Nanobody mutants against trafficking protein particle complex subunit 2-like protein

The target is trafficking protein particle complex subunit 2-like protein: MAVCIAVIAKENYPLYIRSVPTENELKFHYTVHTSLDVVDEKISAMGKALVDQRELYLGLLYPTEDYKVYGYVTNSKVKFVMVVDSSNTALRDNEIRSMFRKLHNSYTDIMCNPFYNPGDRIHSRAFDTMVNSMMMQVC

The starting nanobody, numbered sequentially along its chain: QLQLVESGGGLVQAGGSMRLSCAASGSSSSNNHGWHRQAPGKQRELVAAIVRGLLLYDDSVKGRFTISRDNTKNTVYLQMNSLKVEDTAVYYCARADPSGGDQFYWGQGTQVTVSS

Predicted starting complex, target first:
């Protein structure tokens, strides 16, 4: 389904990044971080309006020839970024939204752990399992 | 229209150092810079990048290569130290503009040859 999933701290460093093993990992890091320019633009537009119904799902941040990049931002300014292969026409907007809600719920569960320090990298077997279920393995 | 011109390539002995330059002319709102390389018979690969102030490096060059920018000259550099024969490639600078989708602006490339 997804080819890369990332969780990015408010301060814009990665808390978690996972990509499919058939692609250059650096390319996905570059793609994720460049997409934060679009995230900043969308958040800035929201900040200009009084946000009483703030939409967490940012939608398609930008398409490329090979990929579509989707974004989601929590109220604490943690960003979720999802990269999908452009050839995947079966993954519709509602499925993307549902995947982000699963990511957000799982992240929230981690944050409920009293031994977790906010801003720490994510080291959770449950989170890894959920992320793996969202990613398509092509062999 | 953005144009990128690489310079600084050539022949160098293994263990040596070389600095590549990428001068830009024209306008762009993006500050996302990259150096790619293409070795004979291989696909072009991203080697180093500046993305939103973050420095990213391929594992094969970490600790040896340094990407930097001089804003006053609109120039991006790749400092390559402890060069190895496997670093032999054509090096391309690139600048990404994600607001335009998959838009990369590429230079012409500069040959780097590392001799043993």
């Amino acid at each position: 389904m997804a080819v890369c999933i990332a969780v990015i701290a408010k301060e814009n460093y990665p808390l978690y990044i996972r990509s499919v093993p058939t692609e250059n990992e650096l390319k996905f890091h570059y793609t994720v971080h460049t997409s934060l320019d679009v995230v900043d633009e969308k958040i800035s537009a929201m900040g200009k309006a009084l946000v009483d119904q703030r939409e967490l799902y940012l939608g398609l941040l930008y398409p490329t020839e090979d990929y579509k990049v989707y974004g989601y931002v929590t109220n604490s300014k943690v960003k979720f970024v999802m990269v999908v292969d452009s050839s995947n026409t079966a993954l519709r907007d509602n499925e993307i939204r549902s995947m982000f809600r699963k990511l957000h719920n799982s992240y929230t569960d981690i944050m409920c752990n009293p031994f977790y320090n906010p801003g720490d990298r994510i080291h959770s077997r449950a989170f890894d399992t959920m992320v793996n279920s969202m990613m398509m393995q092509v062999c | 229209q953005l144009q990128l011109v690489e310079s600084g390539g050539g022949l160098v002995q293994a263990g040596g150092s070389m600095r590549l330059s990428c001068a830009a002319s024209g306008s762009s709102s993006s500050n996302n810079h990259g150096w790619h390389r293409q070795a004979p018979g291989k696909q072009r690969e991203l080697v180093a990048a500046i993305v939103r102030g973050l420095l990213l490096y391929d594992d094969s060059v970490k600790g040896r290569f340094t990407i930097s920018r001089d804003n006053t000259k609109n120039t991006v550099y790749l400092q390559m130290n402890s060069l190895k024969v496997e670093d032999t490639a054509v090096y391309y600078c690139a600048r990404a503009d994600p607001s335009g989708g998959d838009q990369f602006y590429w230079g012409q490339g500069t040959q780097v040859t590392v001799s043993s």

The structures and binding effects described here, however plausible, are computed predictions and not measurements.

Q: Can a mutant with A49I in CDR2 and G101L in CDR3 be expected to out-bind the starting design?

A: No, it roughly ties. The starting design has no reliably modelled position on the target. In the mutant, Ile49 lies against the target's Leu26 and Tyr30, and Leu101 against its Thr31, Tyr62 and Thr64. These contacts do not explain the lack of improvement, and the starting design remains the baseline.

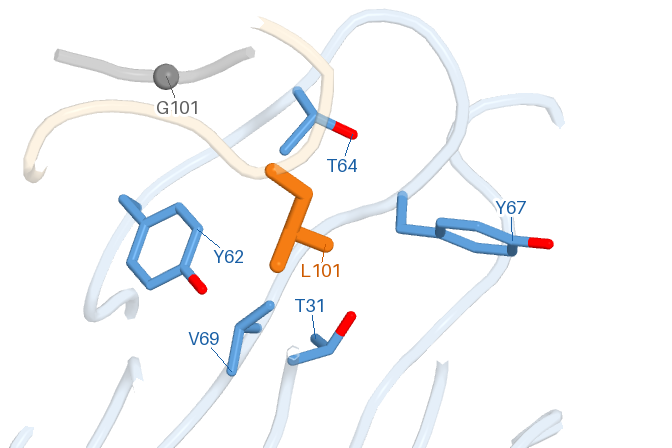
G101L, with the old binder laid onto the new pose, the old residue gray, the new one orange, and target residues including Thr31, Tyr62 and Thr64 blue. These views use one predicted model apiece and draw its polar contacts as dashes; a bond that most other predictions lack is treated as absent in the text.

Q: Is the CDR1 mutant H33T predicted to be a stronger or weaker binder than the baseline?

A: Stronger. The nanobody now takes up a definite position, although its Thr33 only grazes the target's Tyr30. So little contact suggests that the benefit may come from removing the bulkier histidine. H33T is carried forward.

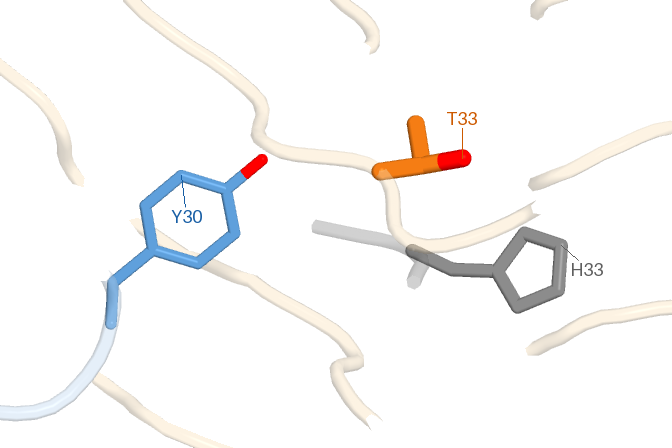
H33T beside the target's Tyr30.

Q: Is N32T, in CDR1, deleterious to predicted binding?

A: Yes, severely. The binder's Asn32 forms a hydrogen bond to the target's Asp37, and with threonine there the complex can no longer be modelled with confidence. The shorter side chain probably cannot reach the carboxylate as the amide does. The baseline keeps Asn32.

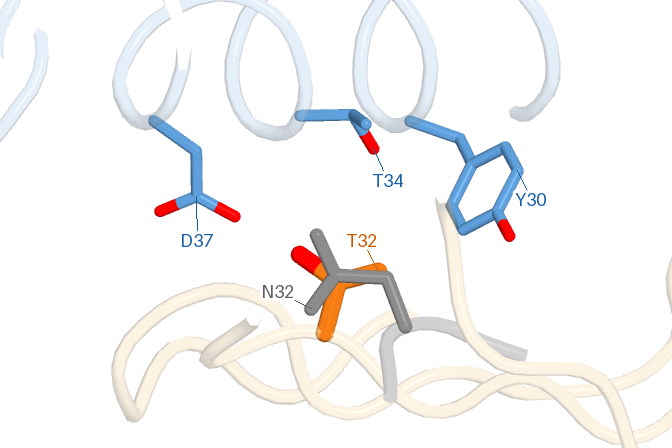
N32T with the target's Tyr30, Thr34 and Asp37.

Q: True or false: the CDR3 mutant S99L would outperform the baseline in modelled binding.

A: True, it would. The binder's Ser99 hydrogen-bonds to the target's Glu41, whereas Leu99 rests against Asp37, Val38 and Glu41 on the target helix. Covering the valine and the carbon portions of the two acidic side chains seems to be worth more than a polar bond that water could also supply. S99L joins the baseline.

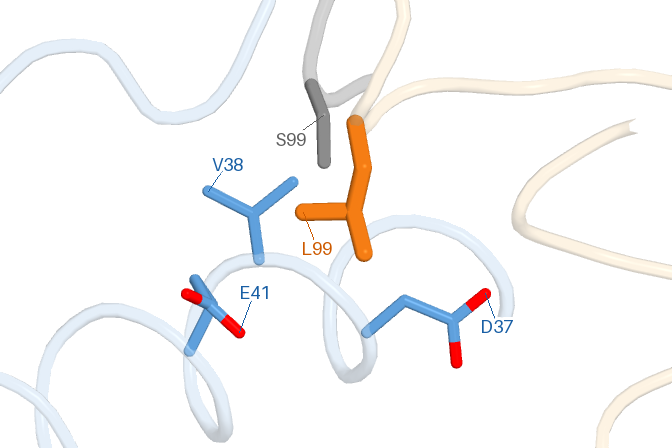
S99L with the target's Asp37, Val38 and Glu41.

Q: In which direction do N32Y and L99S together push predicted binding?

A: Sharply downward. In the baseline, Asn32 bonds to the target's Asp37 and Leu99 covers its Asp37, Val38 and Glu41, but the mutant has no dependable pose. L99S undoes the previous gain. Since the H33T design holds a pose with Ser99, the large tyrosine probably does harm as well. Neither mutation is kept.

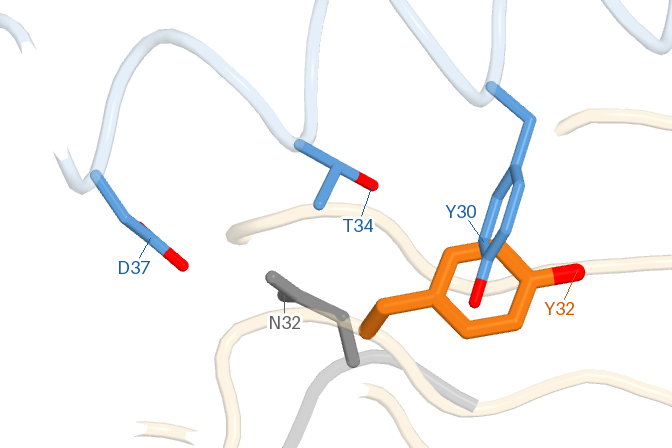
N32Y, with the mutant laid onto the earlier design's pose, near the target's Tyr30, Thr34 and Asp37.

Q: With Leu99 in place, is N32T tolerated without loss of predicted affinity?

A: No, affinity is expected to fall. This time the complex keeps a defined pose, with the binder's Thr32 against the target's Tyr30 and Thr34. That packing apparently does not repay the loss of the asparagine's hydrogen bond to target Asp37. The baseline is unchanged.

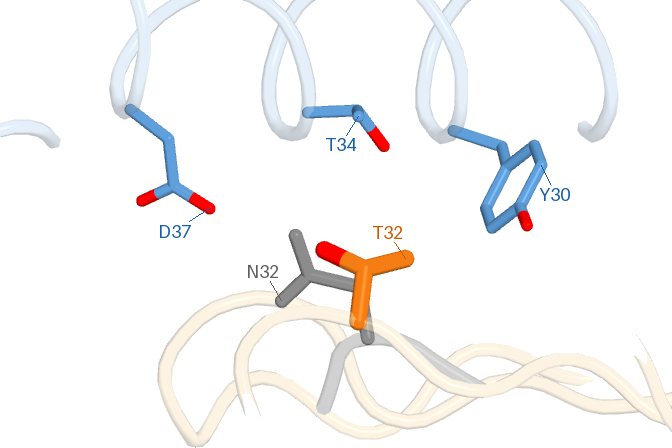
N32T among the target's Tyr30, Thr34 and Asp37.

Q: Can the CDR3 double mutant with P98L and D102P out-bind the baseline in the predictions?

A: Yes, it can. The binder's Leu98 meets the same target residues as the proline it replaces: Thr34, Val38 and Tyr62. Its Asp102 lies against the target's Pro63, which Pro102 only brushes. The contacts alone do not explain the gain. Leucine may fit more snugly, or moving a proline and removing a negative charge may suit the loop, but the two mutations cannot be judged separately. Both are carried forward.

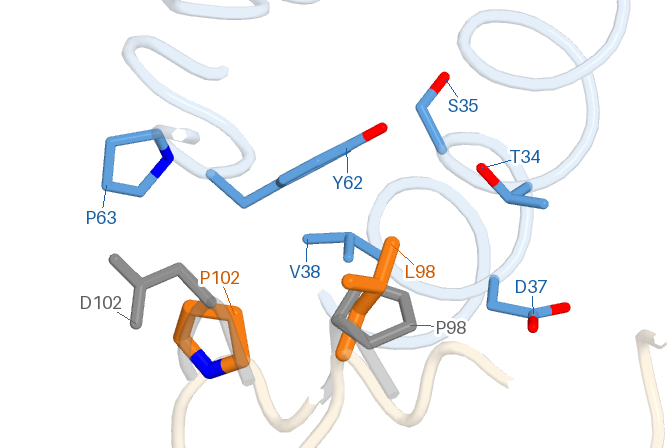
P98L and D102P with target residues including Thr34, Val38, Tyr62 and Pro63.

Q: Is a mutant combining N32T with A96F, in CDR3, a stronger or weaker binder than the baseline, as modelled?

A: Stronger. The binder's Ala96 scarcely reaches the target's Tyr30, while Phe96 sets its ring against the target's Thr34, Val38 and Tyr62. Thr32 gives up the asparagine's bond to target Asp37, but packs against Tyr30 and Thr34 and hydrogen-bonds to the latter.

The neighbours rearrange too. The binder's Asn31 now touches and hydrogen-bonds to Asp37, and its framework His36 meets Tyr30. Its Leu98 leaves Thr34 and Tyr62, and its Leu99 leaves Glu41. Plausibly the ring fills a largely nonpolar patch while Asn31 takes over the role of Asn32, making threonine acceptable here. A96F is not tried alone, so the gain belongs to the pair, and both enter the baseline.

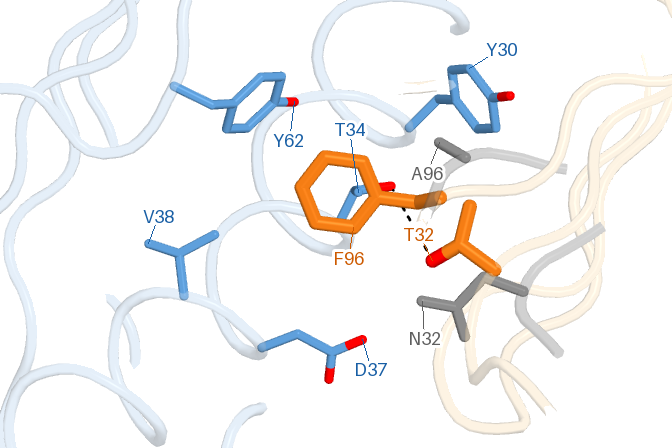
N32T and A96F with the target's Tyr30, Thr34, Asp37, Val38 and Tyr62.

Q: Is the combination of R52M in CDR2 and P102Y in CDR3 expected to be deleterious to binding?

A: Yes, strongly so. The binder's Arg52 lies along the target's Leu36 and Asp37 and forms salt bridges with Asp37 and Asp40. Uncharged Met52 contacts only the target's Asn12. Pro102, which in this baseline sits against target Val38 and Tyr62, becomes a tyrosine against Val38 and Glu41. The binder's Val51 also loses target Thr34, and its Leu98 loses Glu41. The missing salt bridges are a likely cause, though the tyrosine may contribute. Neither mutation is kept.

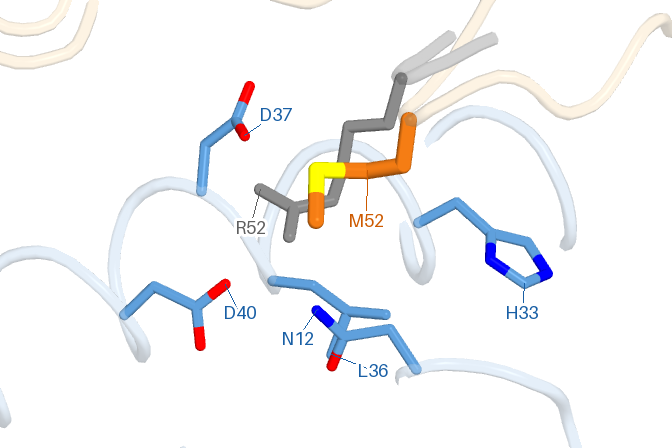
R52M with target residues including Asn12, Leu36, Asp37 and Asp40.

Q: True or false: the CDR3 mutant F104S would outperform the baseline in predicted binding.

A: False, it would underperform. The binder's Phe104 packs against the target's Tyr30, Thr34 and Tyr62, whereas the small, polar serine makes no lasting contact. In CDR1, Asn31 lets go of target Asp37 and Thr32 loses its hydrogen bond to target Thr34. The ring therefore seems both to cover the surface and to steady the neighbouring loop. Phe104 stays.

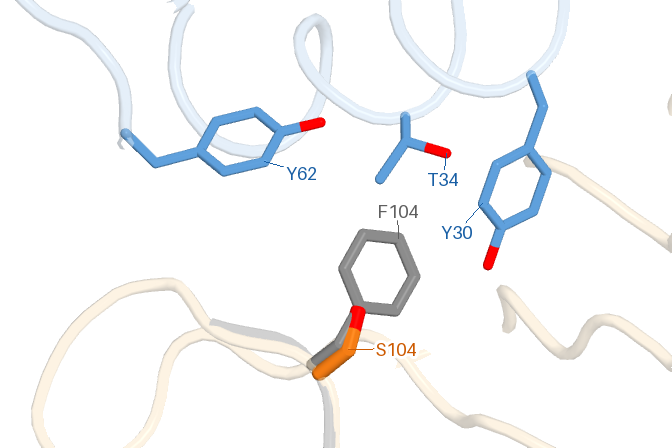
F104S with the target's Tyr30, Thr34 and Tyr62.

Q: In which direction does F96W push computed binding?

A: Steeply downward. Trp96 keeps the phenylalanine's contacts with the target's Thr34, Val38 and Tyr62, and adds packing and a hydrogen bond to Asp37. The binder's Ser30 also bonds to Asp37, but its Asn31 loses that residue and its Thr32 comes away from target Tyr30. The larger ring may displace CDR1, costing more than the new bonds return. The baseline keeps Phe96.

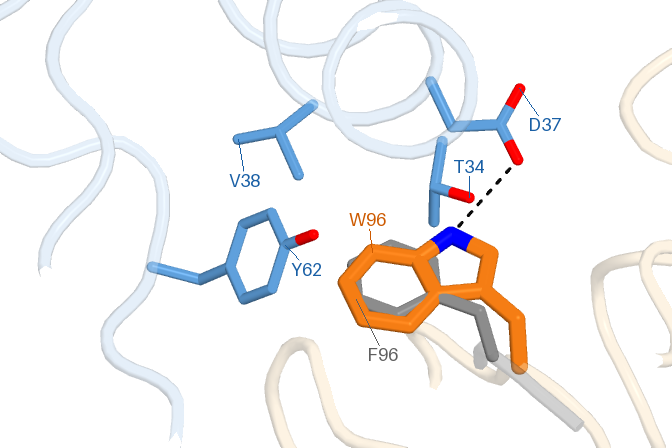
F96W with the target's Thr34, Asp37, Val38 and Tyr62.

Q: Are R52K and D58S, both in CDR2, tolerated without loss of modelled affinity?

A: No, a large loss is predicted. Lys52 retains the salt bridges to the target's Asp37 and Asp40 but lacks arginine's packing against Leu36 and Asp37. Asp58 hydrogen-bonds to the target's Asn24, while Ser58 merely skims its Leu26. Target Thr34 also loses its bond to the binder's Thr32 and its contact with Val51. Either mutation could be responsible, but keeping the positive charge is not enough to protect this pair. Both are dropped.

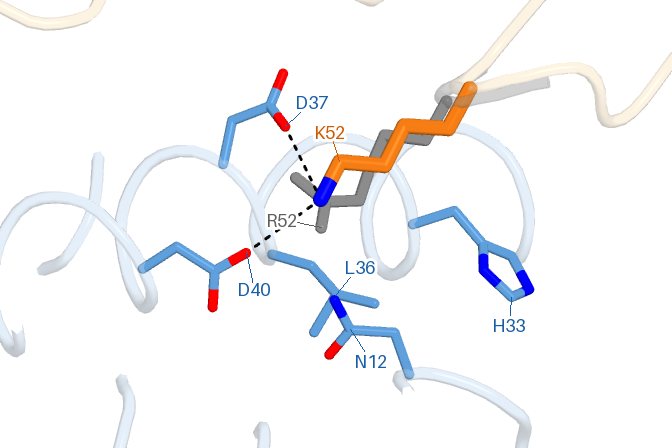
R52K with target residues including Leu36, Asp37 and Asp40.

Q: Can a mutant with G53D in CDR2 and F96L in CDR3 be expected to out-bind the baseline?

A: No, it falls short. Binder position 53 makes no persistent contact as either glycine or aspartate. Leu96 touches the target's Thr34 and Asp37 but misses Val38 and Tyr62, which phenylalanine reaches. The binder's Asn31 again loses Asp37, and its Thr32 loses the bond to Thr34. Leucine may cover the patch poorly, although an added negative charge near an acidic helix could also hurt. The baseline stands.

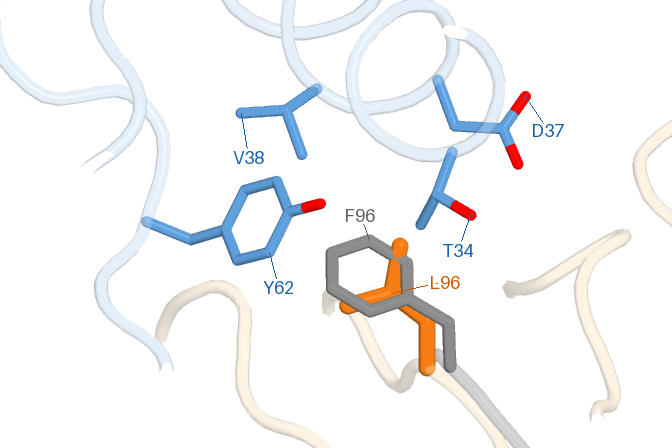
F96L with the target's Thr34, Asp37, Val38 and Tyr62.

Q: Is the CDR2 mutant Y57M predicted to bind more strongly or more weakly than the baseline?

A: Neither, it is about on par. Tyrosine and methionine both make only glancing contact with the target's Leu26, so this side chain probably contributes little to the interface. The baseline keeps Tyr57.

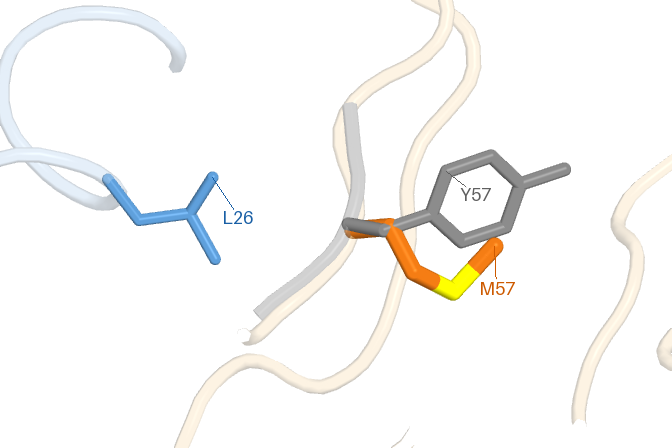
Y57M beside the target's Leu26.

Q: Are R52H and D58N together deleterious to predicted binding?

A: Yes, they are. His52 still packs against the target's Leu36 and Asp37, but hydrogen bonds to Asn12 and Asp37 replace arginine's salt bridges. Asn58 rests on target Leu26 instead of bonding to Asn24. The binder's Phe96 gains packing against Asp37 as its Asn31 loses it, and target Thr34 loses the Thr32 bond and the Val51 contact. A mostly neutral histidine probably suits the acidic pair less well than arginine, though the change at 58 may share the blame. Neither is kept.

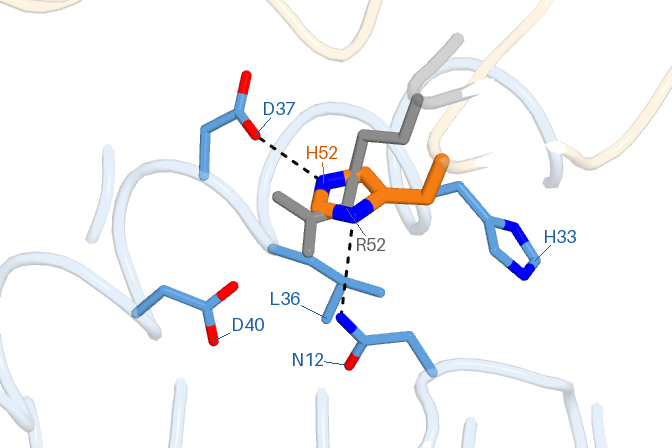
R52H with target residues including Asn12, Leu36, Asp37 and Asp40.

Q: True or false: the CDR1 mutant G34K would outperform the baseline in computed binding.

A: False, it would underperform by a wide margin. The binder's Gly34 hardly contacts the target's Tyr30, while Lys34 packs against it and forms a hydrogen bond. In exchange, the binder's Asn31 loses its packing against target Asp37, and its Thr32 loses both Tyr30 and the bond to target Thr34. A long side chain here appears to push the rest of the loop out of place. Gly34 stays.

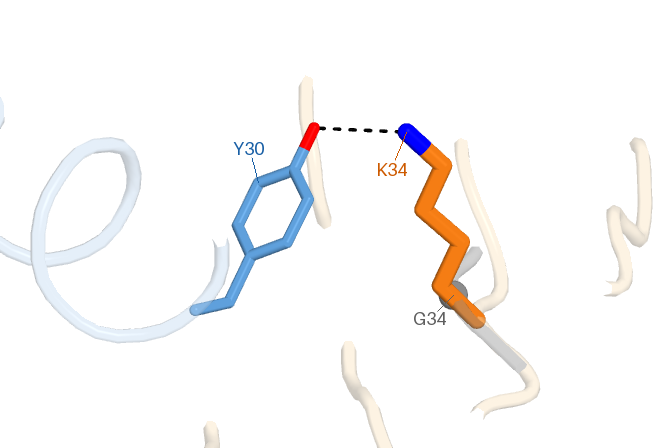
G34K beside the target's Tyr30.

Q: In which direction does G34F push predicted binding?

A: Far downward. Phe34 lies against the target's Tyr30, which glycine only grazes, but the binder's Thr32 loses that tyrosine and its Asn31 loses both bond and packing with target Asp37. Two chemically different side chains do similar damage, which suggests a lack of room. The baseline keeps glycine.

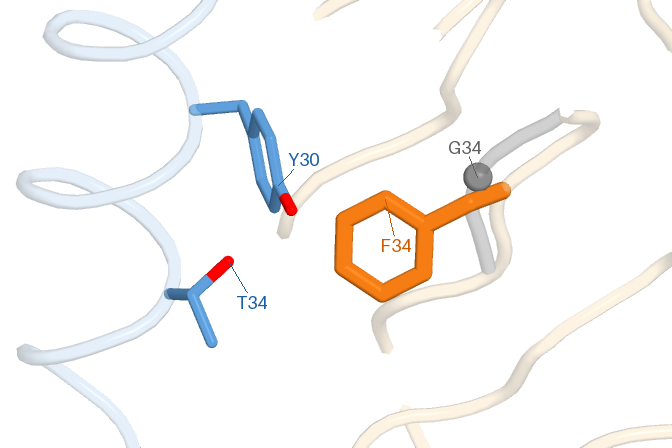
G34F with the target's Tyr30 and Thr34.

The best design overall carries N32T, H33T, A96F, P98L, S99L and D102P. It has a confidently modelled interface and is predicted to bind far better than the starting nanobody.

Its sequence is: QLQLVESGGGLVQAGGSMRLSCAASGSSSSNTTGWHRQAPGKQRELVAAIVRGLLLYDDSVKGRFTISRDNTKNTVYLQMNSLKVEDTAVYYCARFDLLGGPQFYWGQGTQVTVSS

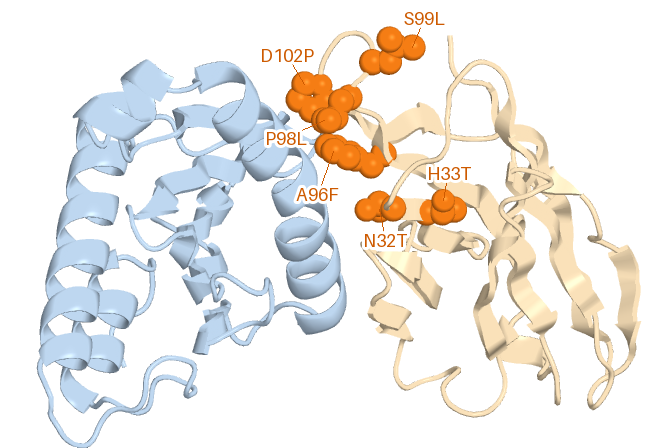
The whole final complex, with the target pale blue, the binder pale orange and the side chains that differ from the start shown as orange spheres.

Q: What does this target want from a binder?

A: The predictions favor nonpolar cover for the target's helical Tyr30, Thr34 and Val38 and the nearby strand residue Tyr62. CDR3 supplies it with phenylalanines at 96 and 104, supported by Leu98 and Pro102. Leucine is preferred to serine at 99, though it has no steady contact in the final complex. The binder's His36, Leu46, Ala49, Val51, Leu54 and Leu56 cover the target helix between Leu26 and Thr34.

At the target's acidic Asp37 and Asp40, the favored partner is Arg52, which offers both charge and packing. Hydrogen bonds from the binder's Asn31, Thr32, His36 and Asp58 reach the target's Asp37, Thr34, Tyr30 and Asn24, respectively. Threonine at 32 is favored only in combination with Phe96, and asparagine does better in the earlier designs. The next two binder positions do best small, with threonine at 33 and glycine at 34.

The predictions argue against bulk at binder position 34, tryptophan at 96 and serine at 104, and, less certainly because these come in pairs, against leucine at 96 or replacing Arg52 and Asp58. Mutants that add a contact while loosening CDR1's hold on the helix fare poorly.